Mutating a minibinder against an HxlR-type helix-turn-helix protein

The target was an HTH hxlR-type domain-containing protein from Actinomycetes, possibly just one domain of it.

Target sequence: MTEAVSTAVDEDDCHRILRAIAIIGIRWTGPILLAGARGARRFKEYRALVPGISDPQLTLRLKQLQERGLIARTVVPSTPVRITYALTPDGEELIAALQPLADWSGRNLRHRNA

Starting binder sequence: SPFWTAVVLPMFSLLLKLLRQAKRKGNKKLAREIKQSIRDLADQMGPKEEGIAEAALAAVKEIDAASGDDDDD

Computed backbone of the complex, before any changes:
Amino acid sequence: MTEAVSTAVDEDDCHRILRAIAIIGIRWTGPILLAGARGARRFKEYRALVPGISDPQLTLRLKQLQERGLIARTVVPSTPVRITYALTPDGEELIAALQPLADWSGRNLRHRNA
Amino acid sequence: SPFWTAVVLPMFSLLLKLLRQAKRKGNKKLAREIKQSIRDLADQMGPKEEGIAEAALAAVKEIDAASGDDDDD
């Protein structure tokens, strides 16, 4: 009788999941990505669509998302300089992947009372 | 936000399932990494998600107690 537990736990997939959750779980990251998916481009547009975020926090989170390849920062050399932040294809894919999770949780949470 | 709360719950649930799997297979390093991920996610939660975060941290303690593993880190 073979009872050996496979050591083929896909550790690489687990690490990829941990990395994704670490990125998604950073406070404000989900709301910022959602704002970009809804068309935010300028800093003030993100600020308007992410209530409660401070300017230093928004600056930090946009930089972090840029470093991770989820948002692209574009500098337009105009007077004054125009800076935009748009979701990359990877960022679009990430926020799209969250919608089924939100839908599932909504069905399981609709009977909760605040 | 209701959207963010709806995303956070399954993320904790997944992390807890991964933790149980790692401990069952004796992968102590991965189990420590997963526990750290749960703590980090809990630290990022706002007031509306506090109950979810507290429940997840309690579940980690129950999983540790049931396994009897000594967690040095």

All structures and binding outcomes here are computed predictions, and none comes from an assay.

The first trial examined S37M, and the result was a large predicted loss relative to the starting design, which served as the parent. Ser37, in the binder's second helix, had only grazed target Leu18, whereas methionine packed against Leu18, Ile21 and Ala22. However, binder Leu30, Ile34 and Leu41 lost touch with target Glu11, Cys14 and Ile21, respectively. The longer side chain probably propped the helix away from the target.

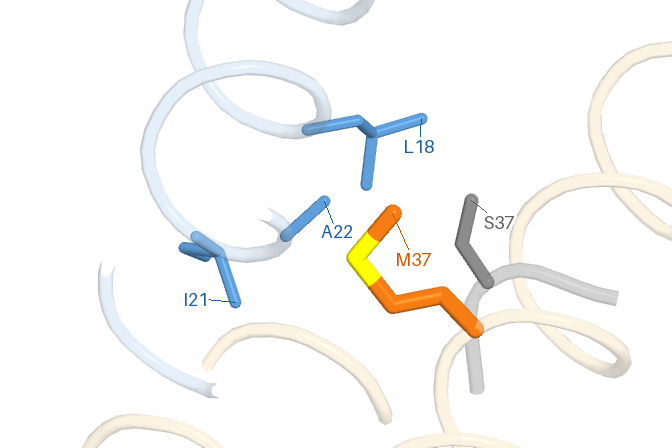
S37M beside target Leu18, Ile21 and Ala22, with the old side chain in gray, the new one in orange and target residues in blue. Only one of the repeated predictions is pictured each time, with dashes for its possible hydrogen bonds; some don't hold up in repeat predictions, and the text doesn't count them.

The variant with W4F and L18V, both in the first helix, was predicted to be a far worse binder than the parent. Trp4 had covered target Ile24, Gly25, Gly30 and Pro31, and binder Leu18 had rested on Cys14 and Ile17. The variant could not be placed reliably on the target. Both replacements were smaller and may have left hydrophobic surface uncovered, but their effects could not be separated.

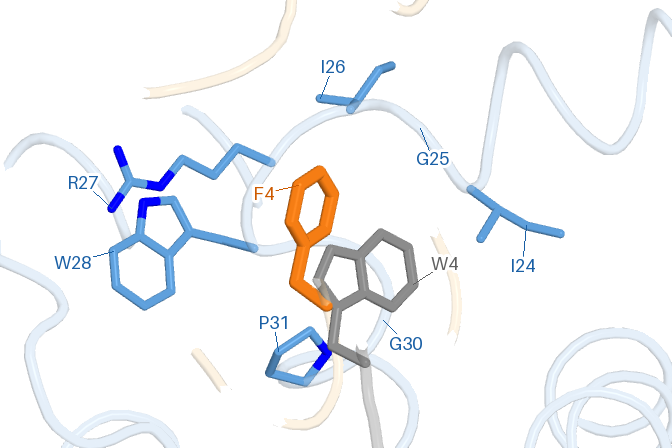
W4F with target residues Ile24 through Trp28, Gly30 and Pro31.

Applied together, L9Y, I34N and Q44S were predicted to be highly detrimental to binding. Leu9 had only brushed target Leu109, but Ile34 had packed on target Cys14 and Leu18. Gln44 had lain against Gly25 and Ile26 while hydrogen bonding to the Arg27 backbone. No convincing complex emerged. A polar asparagine on a hydrophobic patch and a serine too short to reach the backbone were both plausible causes.

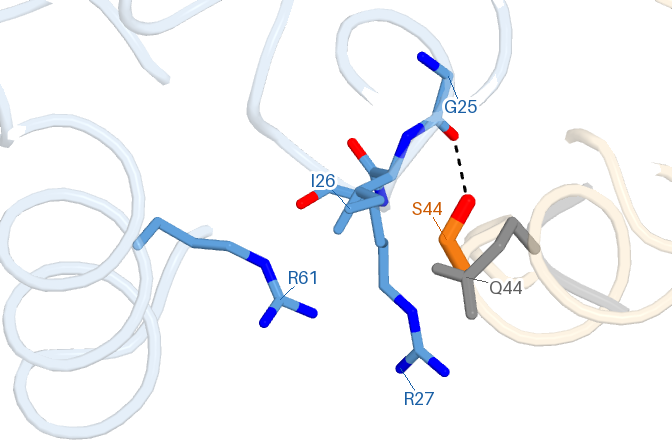
Q44S with target Gly25, Ile26, Arg27 and Arg61.

It seemed from the prediction that N27E with I34F left affinity much lower. Asn27, in the loop between the first two helices, had hydrogen bonded to target Glu11, and a glutamate there would put like charges together. Phenylalanine might also have been too bulky for Ile34's place against target Cys14 and Leu18. Without a dependable pose, both ideas remained guesses.

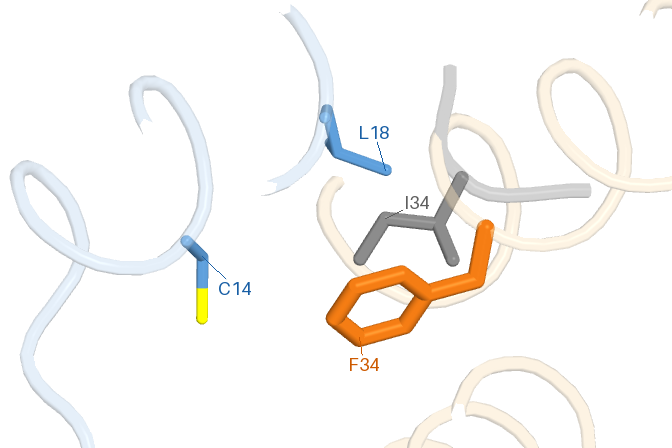
I34F with target Cys14 and Leu18.

Against the parent, the P10F variant won on predicted affinity. Pro10, in the first helix, had packed on target Leu101 and Ser105. Phenylalanine kept Leu101 and reached Trp104 in place of Ser105, so the gain probably came from burying a larger hydrophobic group beside an aromatic partner. Replacing proline also restored a backbone NH, which may have steadied the helix. This variant became the parent.

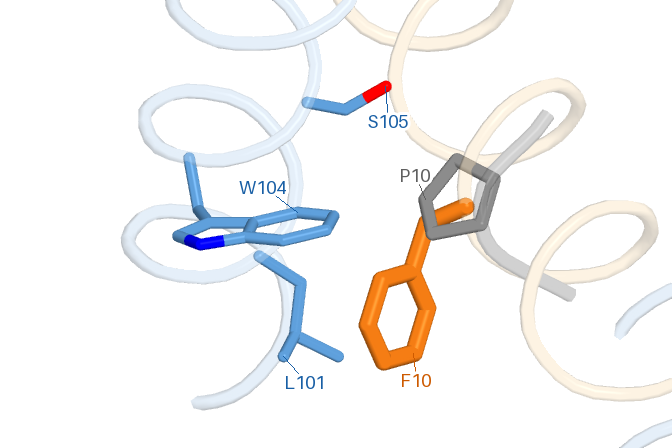
P10F with target Leu101, Trp104 and Ser105.

In the presence of L9I and L41I, predicted binding appeared greatly diminished. Ile9 packed on target Leu109 as Leu9 by then did, and Ile41 kept Ile21 and Gly25. The only loss was the packing of binder Gln44 on Gly25, so the contacts hardly explained the size of the drop. Beta-branched isoleucine suits a helix less well than leucine, which may have contributed.

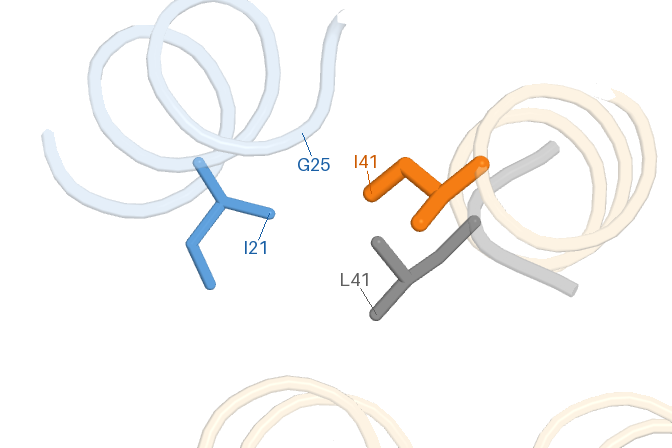
L41I with target Ile21 and Gly25.

The next trial combined F10M, R24L and L30F, and the result was a large predicted loss. Met10 kept target Leu101 but not Trp104, while binder position 24 had no persistent contact before or after. Phe30 retained Cys14 and His15 and traded Glu11 for target Leu18. Binder Leu14 gained Ile21, but Ile34 lost Cys14, Leu41 lost Ile21, and Gln21 lost its hydrogen bond to the target's Val9 backbone. As with S37M, added bulk may have unseated the second helix, though the missing ring at position 10 could also have mattered.

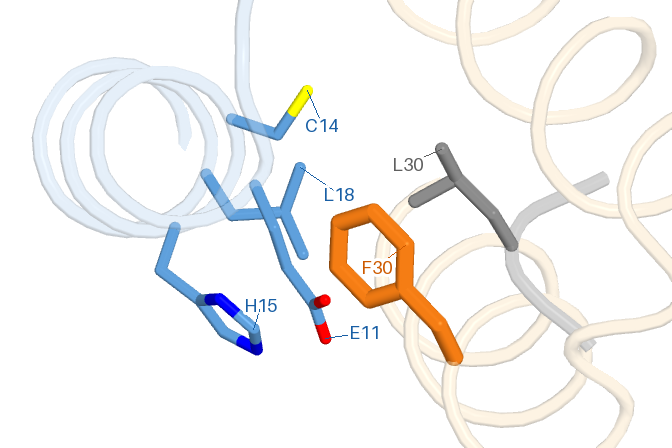
L30F with target Glu11, Cys14, His15 and Leu18.

The L18Y variant was computed to be a worse binder than the parent. Binder Leu18 had fitted against target Val9, Cys14 and Ile17. Tyrosine kept Val9 and Ile17 but lost Cys14, and the hydrogen bond from binder Gln21 to the Val9 backbone went too. The long, flat ring apparently fitted this corner less well than leucine.

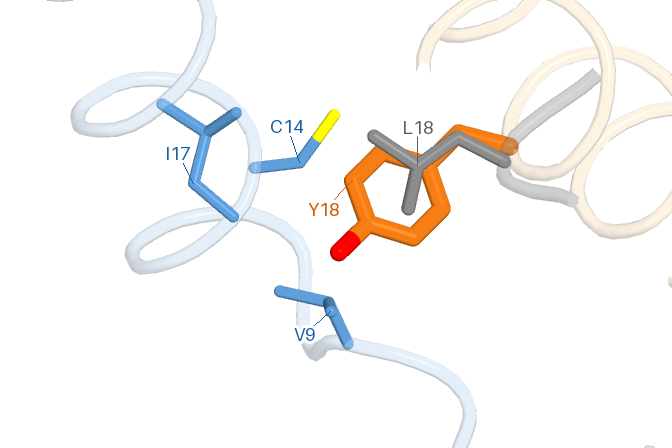
L18Y with target Val9, Cys14 and Ile17.

Together, V7F and K25D, both in the first helix, were predicted to be detrimental to binding. Val7 had packed on target Leu98, but phenylalanine lay against Ile24 instead, and Asp25 gave up lysine's slight contact with Val9. Binder Trp4 picked up Arg27 and Gln44 gained a hydrogen bond to the Ile26 backbone, while Phe3 lost Leu98 and Ala102 and Gln44 lost its packing on Gly25. This suggested that the new ring had displaced its neighbours, although it was not tested alone.

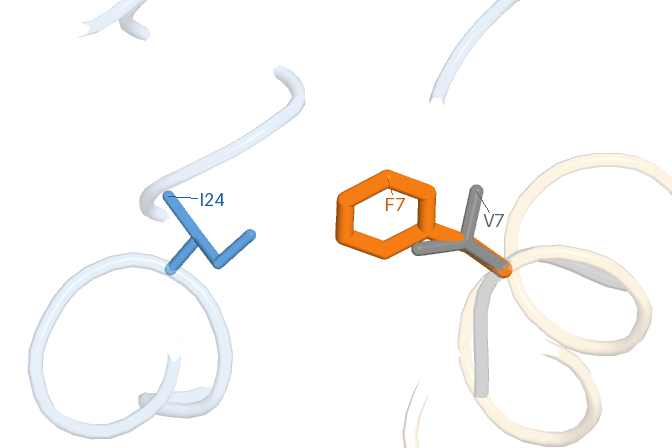
V7F with target Ile24, the old binder overlaid on the new pose.

It seemed that F3E with L9E left predicted affinity about where it was. Phe3, near the start of the first helix, had packed on target Leu98, Gln99 and Ala102. In a shifted pose, Glu3 formed a salt bridge with Arg38, and Glu9 left Leu109 to graze Arg107. Binder Gln21 lost its hydrogen bond to Val9. Charge pairing may have made up for the lost hydrophobic packing, but the parent was kept.

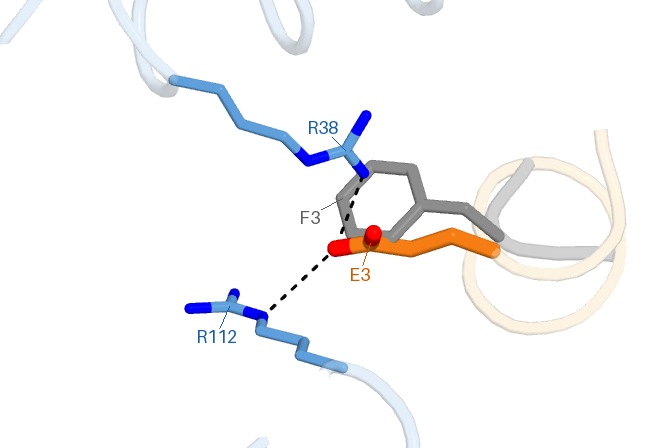
F3E with target Arg38 and Arg112, the old binder overlaid on the new pose.

Against the parent, the variant with L18A and Q44R lost heavily on predicted affinity. Its position on the target was uncertain. Alanine would remove most of the side chain that had touched target Val9, Cys14 and Ile17, and arginine would replace the backbone-bonding Gln44 with a positive charge near target Arg27. Either could have been responsible.

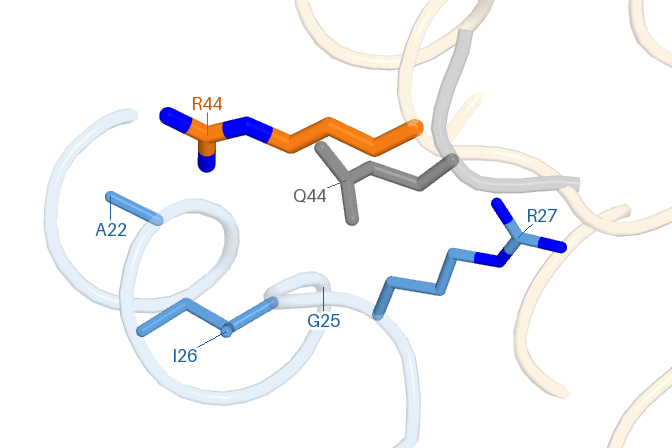
Q44R with target Ala22, Gly25, Ile26 and Arg27.

In the presence of F3W and G46L, predicted binding appeared enhanced. Trp3 kept phenylalanine's packing on target Leu98 and Ala102, extended to Gly30, Leu34 and Ile95, and hydrogen bonded to Gln99. An indole suits such a site because it offers a broad hydrophobic face along with an NH donor. In the loop after the second helix, Gly46 had scarcely reached Arg27, whereas leucine packed on both Arg27 and Trp28. Binder Leu9 also gained Arg110. Either mutation could have supplied the gain, and both went into the new parent.

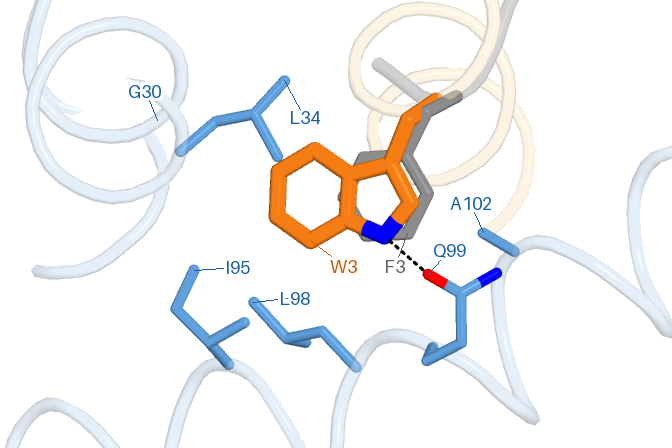
F3W with target Gly30, Leu34, Ile95, Leu98, Gln99 and Ala102.

The following trial examined V7I with L41Y, and the result was a large predicted loss. Ile7 added target Leu101 to valine's contact with Ala102, and Tyr41 stayed on Ile21 and Gly25. However, binder Trp3 lost Ile95 and its hydrogen bond to Gln99, and Trp4 lost Ile24. Extra bulk at one or both sites seemed to have disturbed the tryptophans.

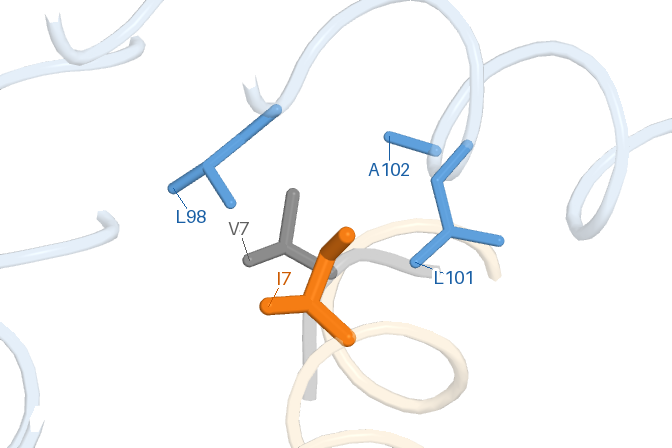
V7I with target Leu98, Leu101 and Ala102.

The variant with L41Y alone was predicted to be a far worse binder than the parent. Tyrosine again touched target Ile21 and Gly25, as leucine had. Binder Trp3 gained packing on Gln99 but lost Ile95, Leu9 lost Arg110, and Gln44 lost Gly25. L41Y was thus enough for a large drop, leaving the effect of V7I unresolved. The ring probably held the second helix off a surface where glycine allows a close approach.

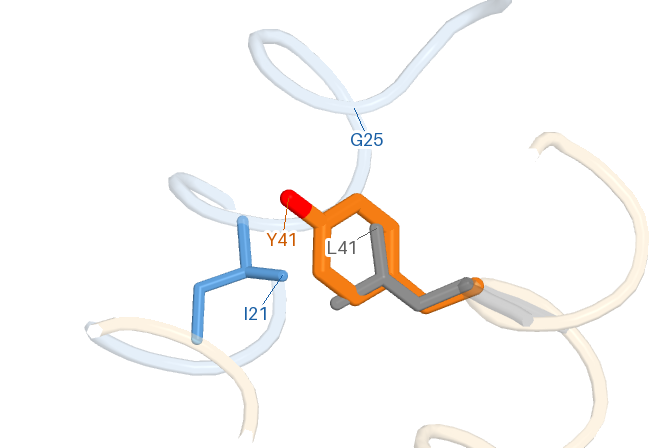
L41Y with target Ile21 and Gly25.

Applied to this parent, L9T and Q44D were predicted to be strongly detrimental. Thr9 kept target Leu109 but lost Arg110. Asp44 still packed on Ile26 and Arg27, but it lost Gly25, and glutamine's hydrogen bond to the Arg27 backbone gave way to one from the binder's own backbone. Aspartate is shorter and has no side-chain donor, which may have outweighed any attraction to the arginine, though Thr9 could have shared the blame.

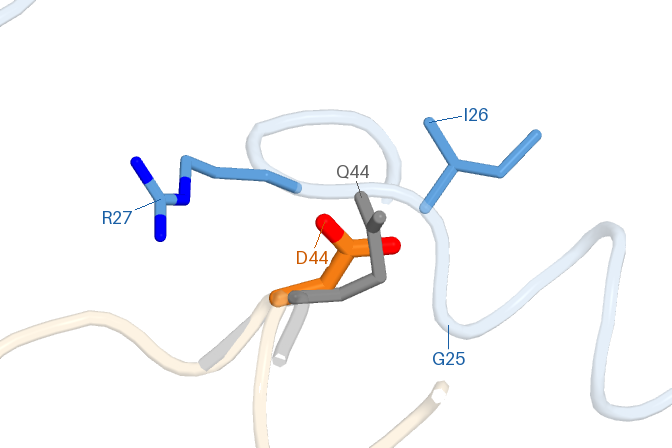
Q44D with target Gly25, Ile26 and Arg27.

It seemed that Q44N left predicted affinity lower. Asparagine still touched target Arg27 but lost Gly25, Ile26 and the hydrogen bond to the Arg27 backbone, and binder Leu9 lost Arg110. Since the amide was retained and the side chain was just one methylene shorter, glutamine's reach appeared to matter.

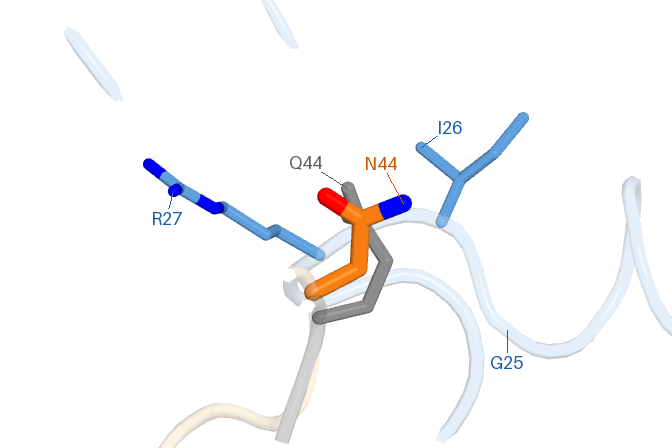
Q44N with target Gly25, Ile26 and Arg27.

Against the parent, the variant with S13K, L18H and Q44K lost by a wide margin on predicted affinity. No trustworthy binding mode was found. Ser13, in the first helix, had only skimmed target Leu109. Histidine brought a polar ring to the site on Cys14 and Ile17, and both lysines added positive charge near arginine-bearing parts of the target. Any of these might have hurt.

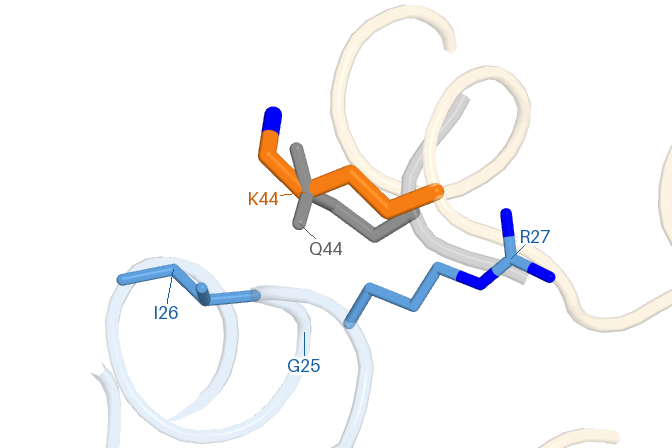
Q44K with target Gly25, Ile26 and Arg27.

In the presence of L9N, F10V and P47S, predicted binding appeared diminished. Asn9 kept target Leu109 but lost Arg110. Val10 packed on Leu101 and Ser105, as the original proline had, and no longer reached Trp104. At the start of the third helix, Ser47 lost proline's faint contact with Arg27. The result was consistent with a preference for a ring at position 10, without isolating it.

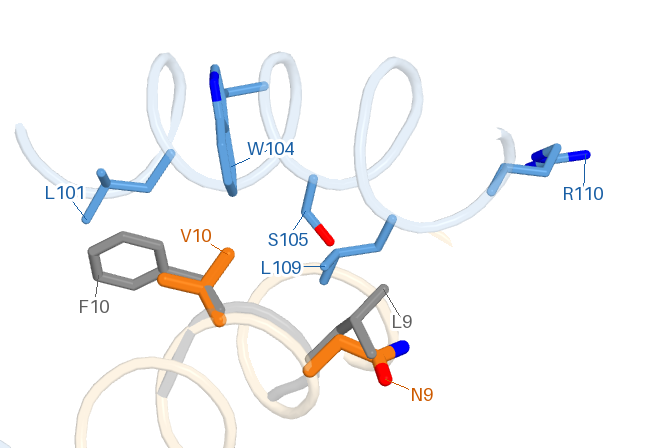
F10V and L9N with target Leu101, Trp104, Ser105, Leu109 and Arg110.

The next trial brought together S13E, K48E and E49Q, and the result was a predicted gain over the parent. Glu13 packed on target Leu109, which serine had barely reached. Positions 48 and 49, in the third helix, had no lasting target contact before or after. The binder also became more negative, which might suit the target's many arginines, but no new salt bridge appeared and the contacts explained little. All three mutations were kept.

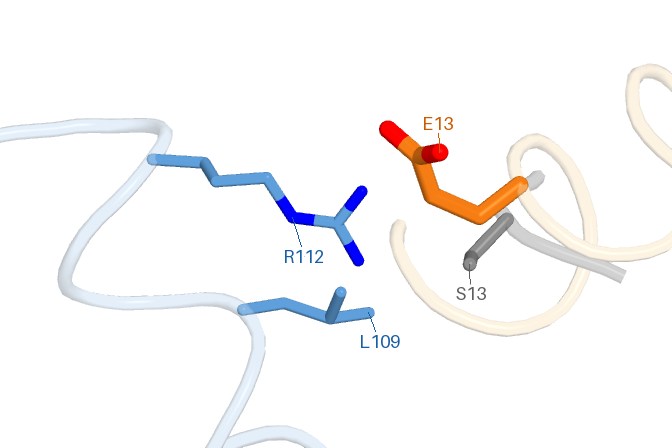
S13E with target Leu109 and Arg112.

That variant was the best of the run, carrying F3W, P10F, S13E, G46L, K48E and E49Q. It was predicted to bind far better than the starting design, with a confidently modelled interface.

Final binder sequence: SPWWTAVVLFMFELLLKLLRQAKRKGNKKLAREIKQSIRDLADQMLPEQEGIAEAALAAVKEIDAASGDDDDD

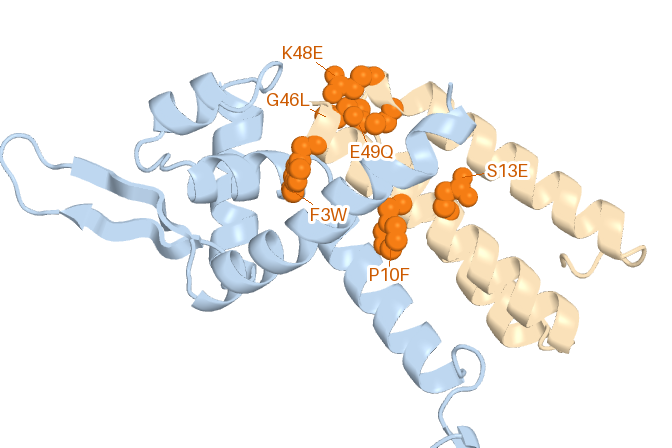
The final complex, with the target in pale blue, the binder in pale orange and the side chains that differ from the start as orange spheres.

For this target, the predictions favored a first helix with large aromatics near its start: Trp3 against target Leu34, Ile95, Leu98 and Gln99, Trp4 over Ile24, Gly30 and Pro31, and Phe10 against Leu101 and Trp104. Only Phe10's benefit was isolated, and a variant with glutamate at position 3 matched its parent in a shifted pose. The rest of that face was mostly aliphatic, with Val7 on target Ala102, Leu9 on Leu109, and Met11, Leu14, Leu15 and Leu18 along the stretch from Cys14 to Ile24.

On the second helix, the predictions favored keeping Leu30, Ile34 and Leu41 close against target Cys14, Leu18, Ile21 and Gly25, with a small residue at position 37. They preferred glutamine at 44 for reaching the Arg27 backbone, and the best design followed it with Leu46 on Arg27 and Trp28. Binder Gln21, Asn27 and Glu33 supplied hydrogen bonds to target Val9, Glu11 and His15. The clearest things to avoid were extra bulk at binder positions 18, 37 and 41 and a shorter side chain at 44. In these models, a larger residue was a poor trade when it cost its neighbours their packing.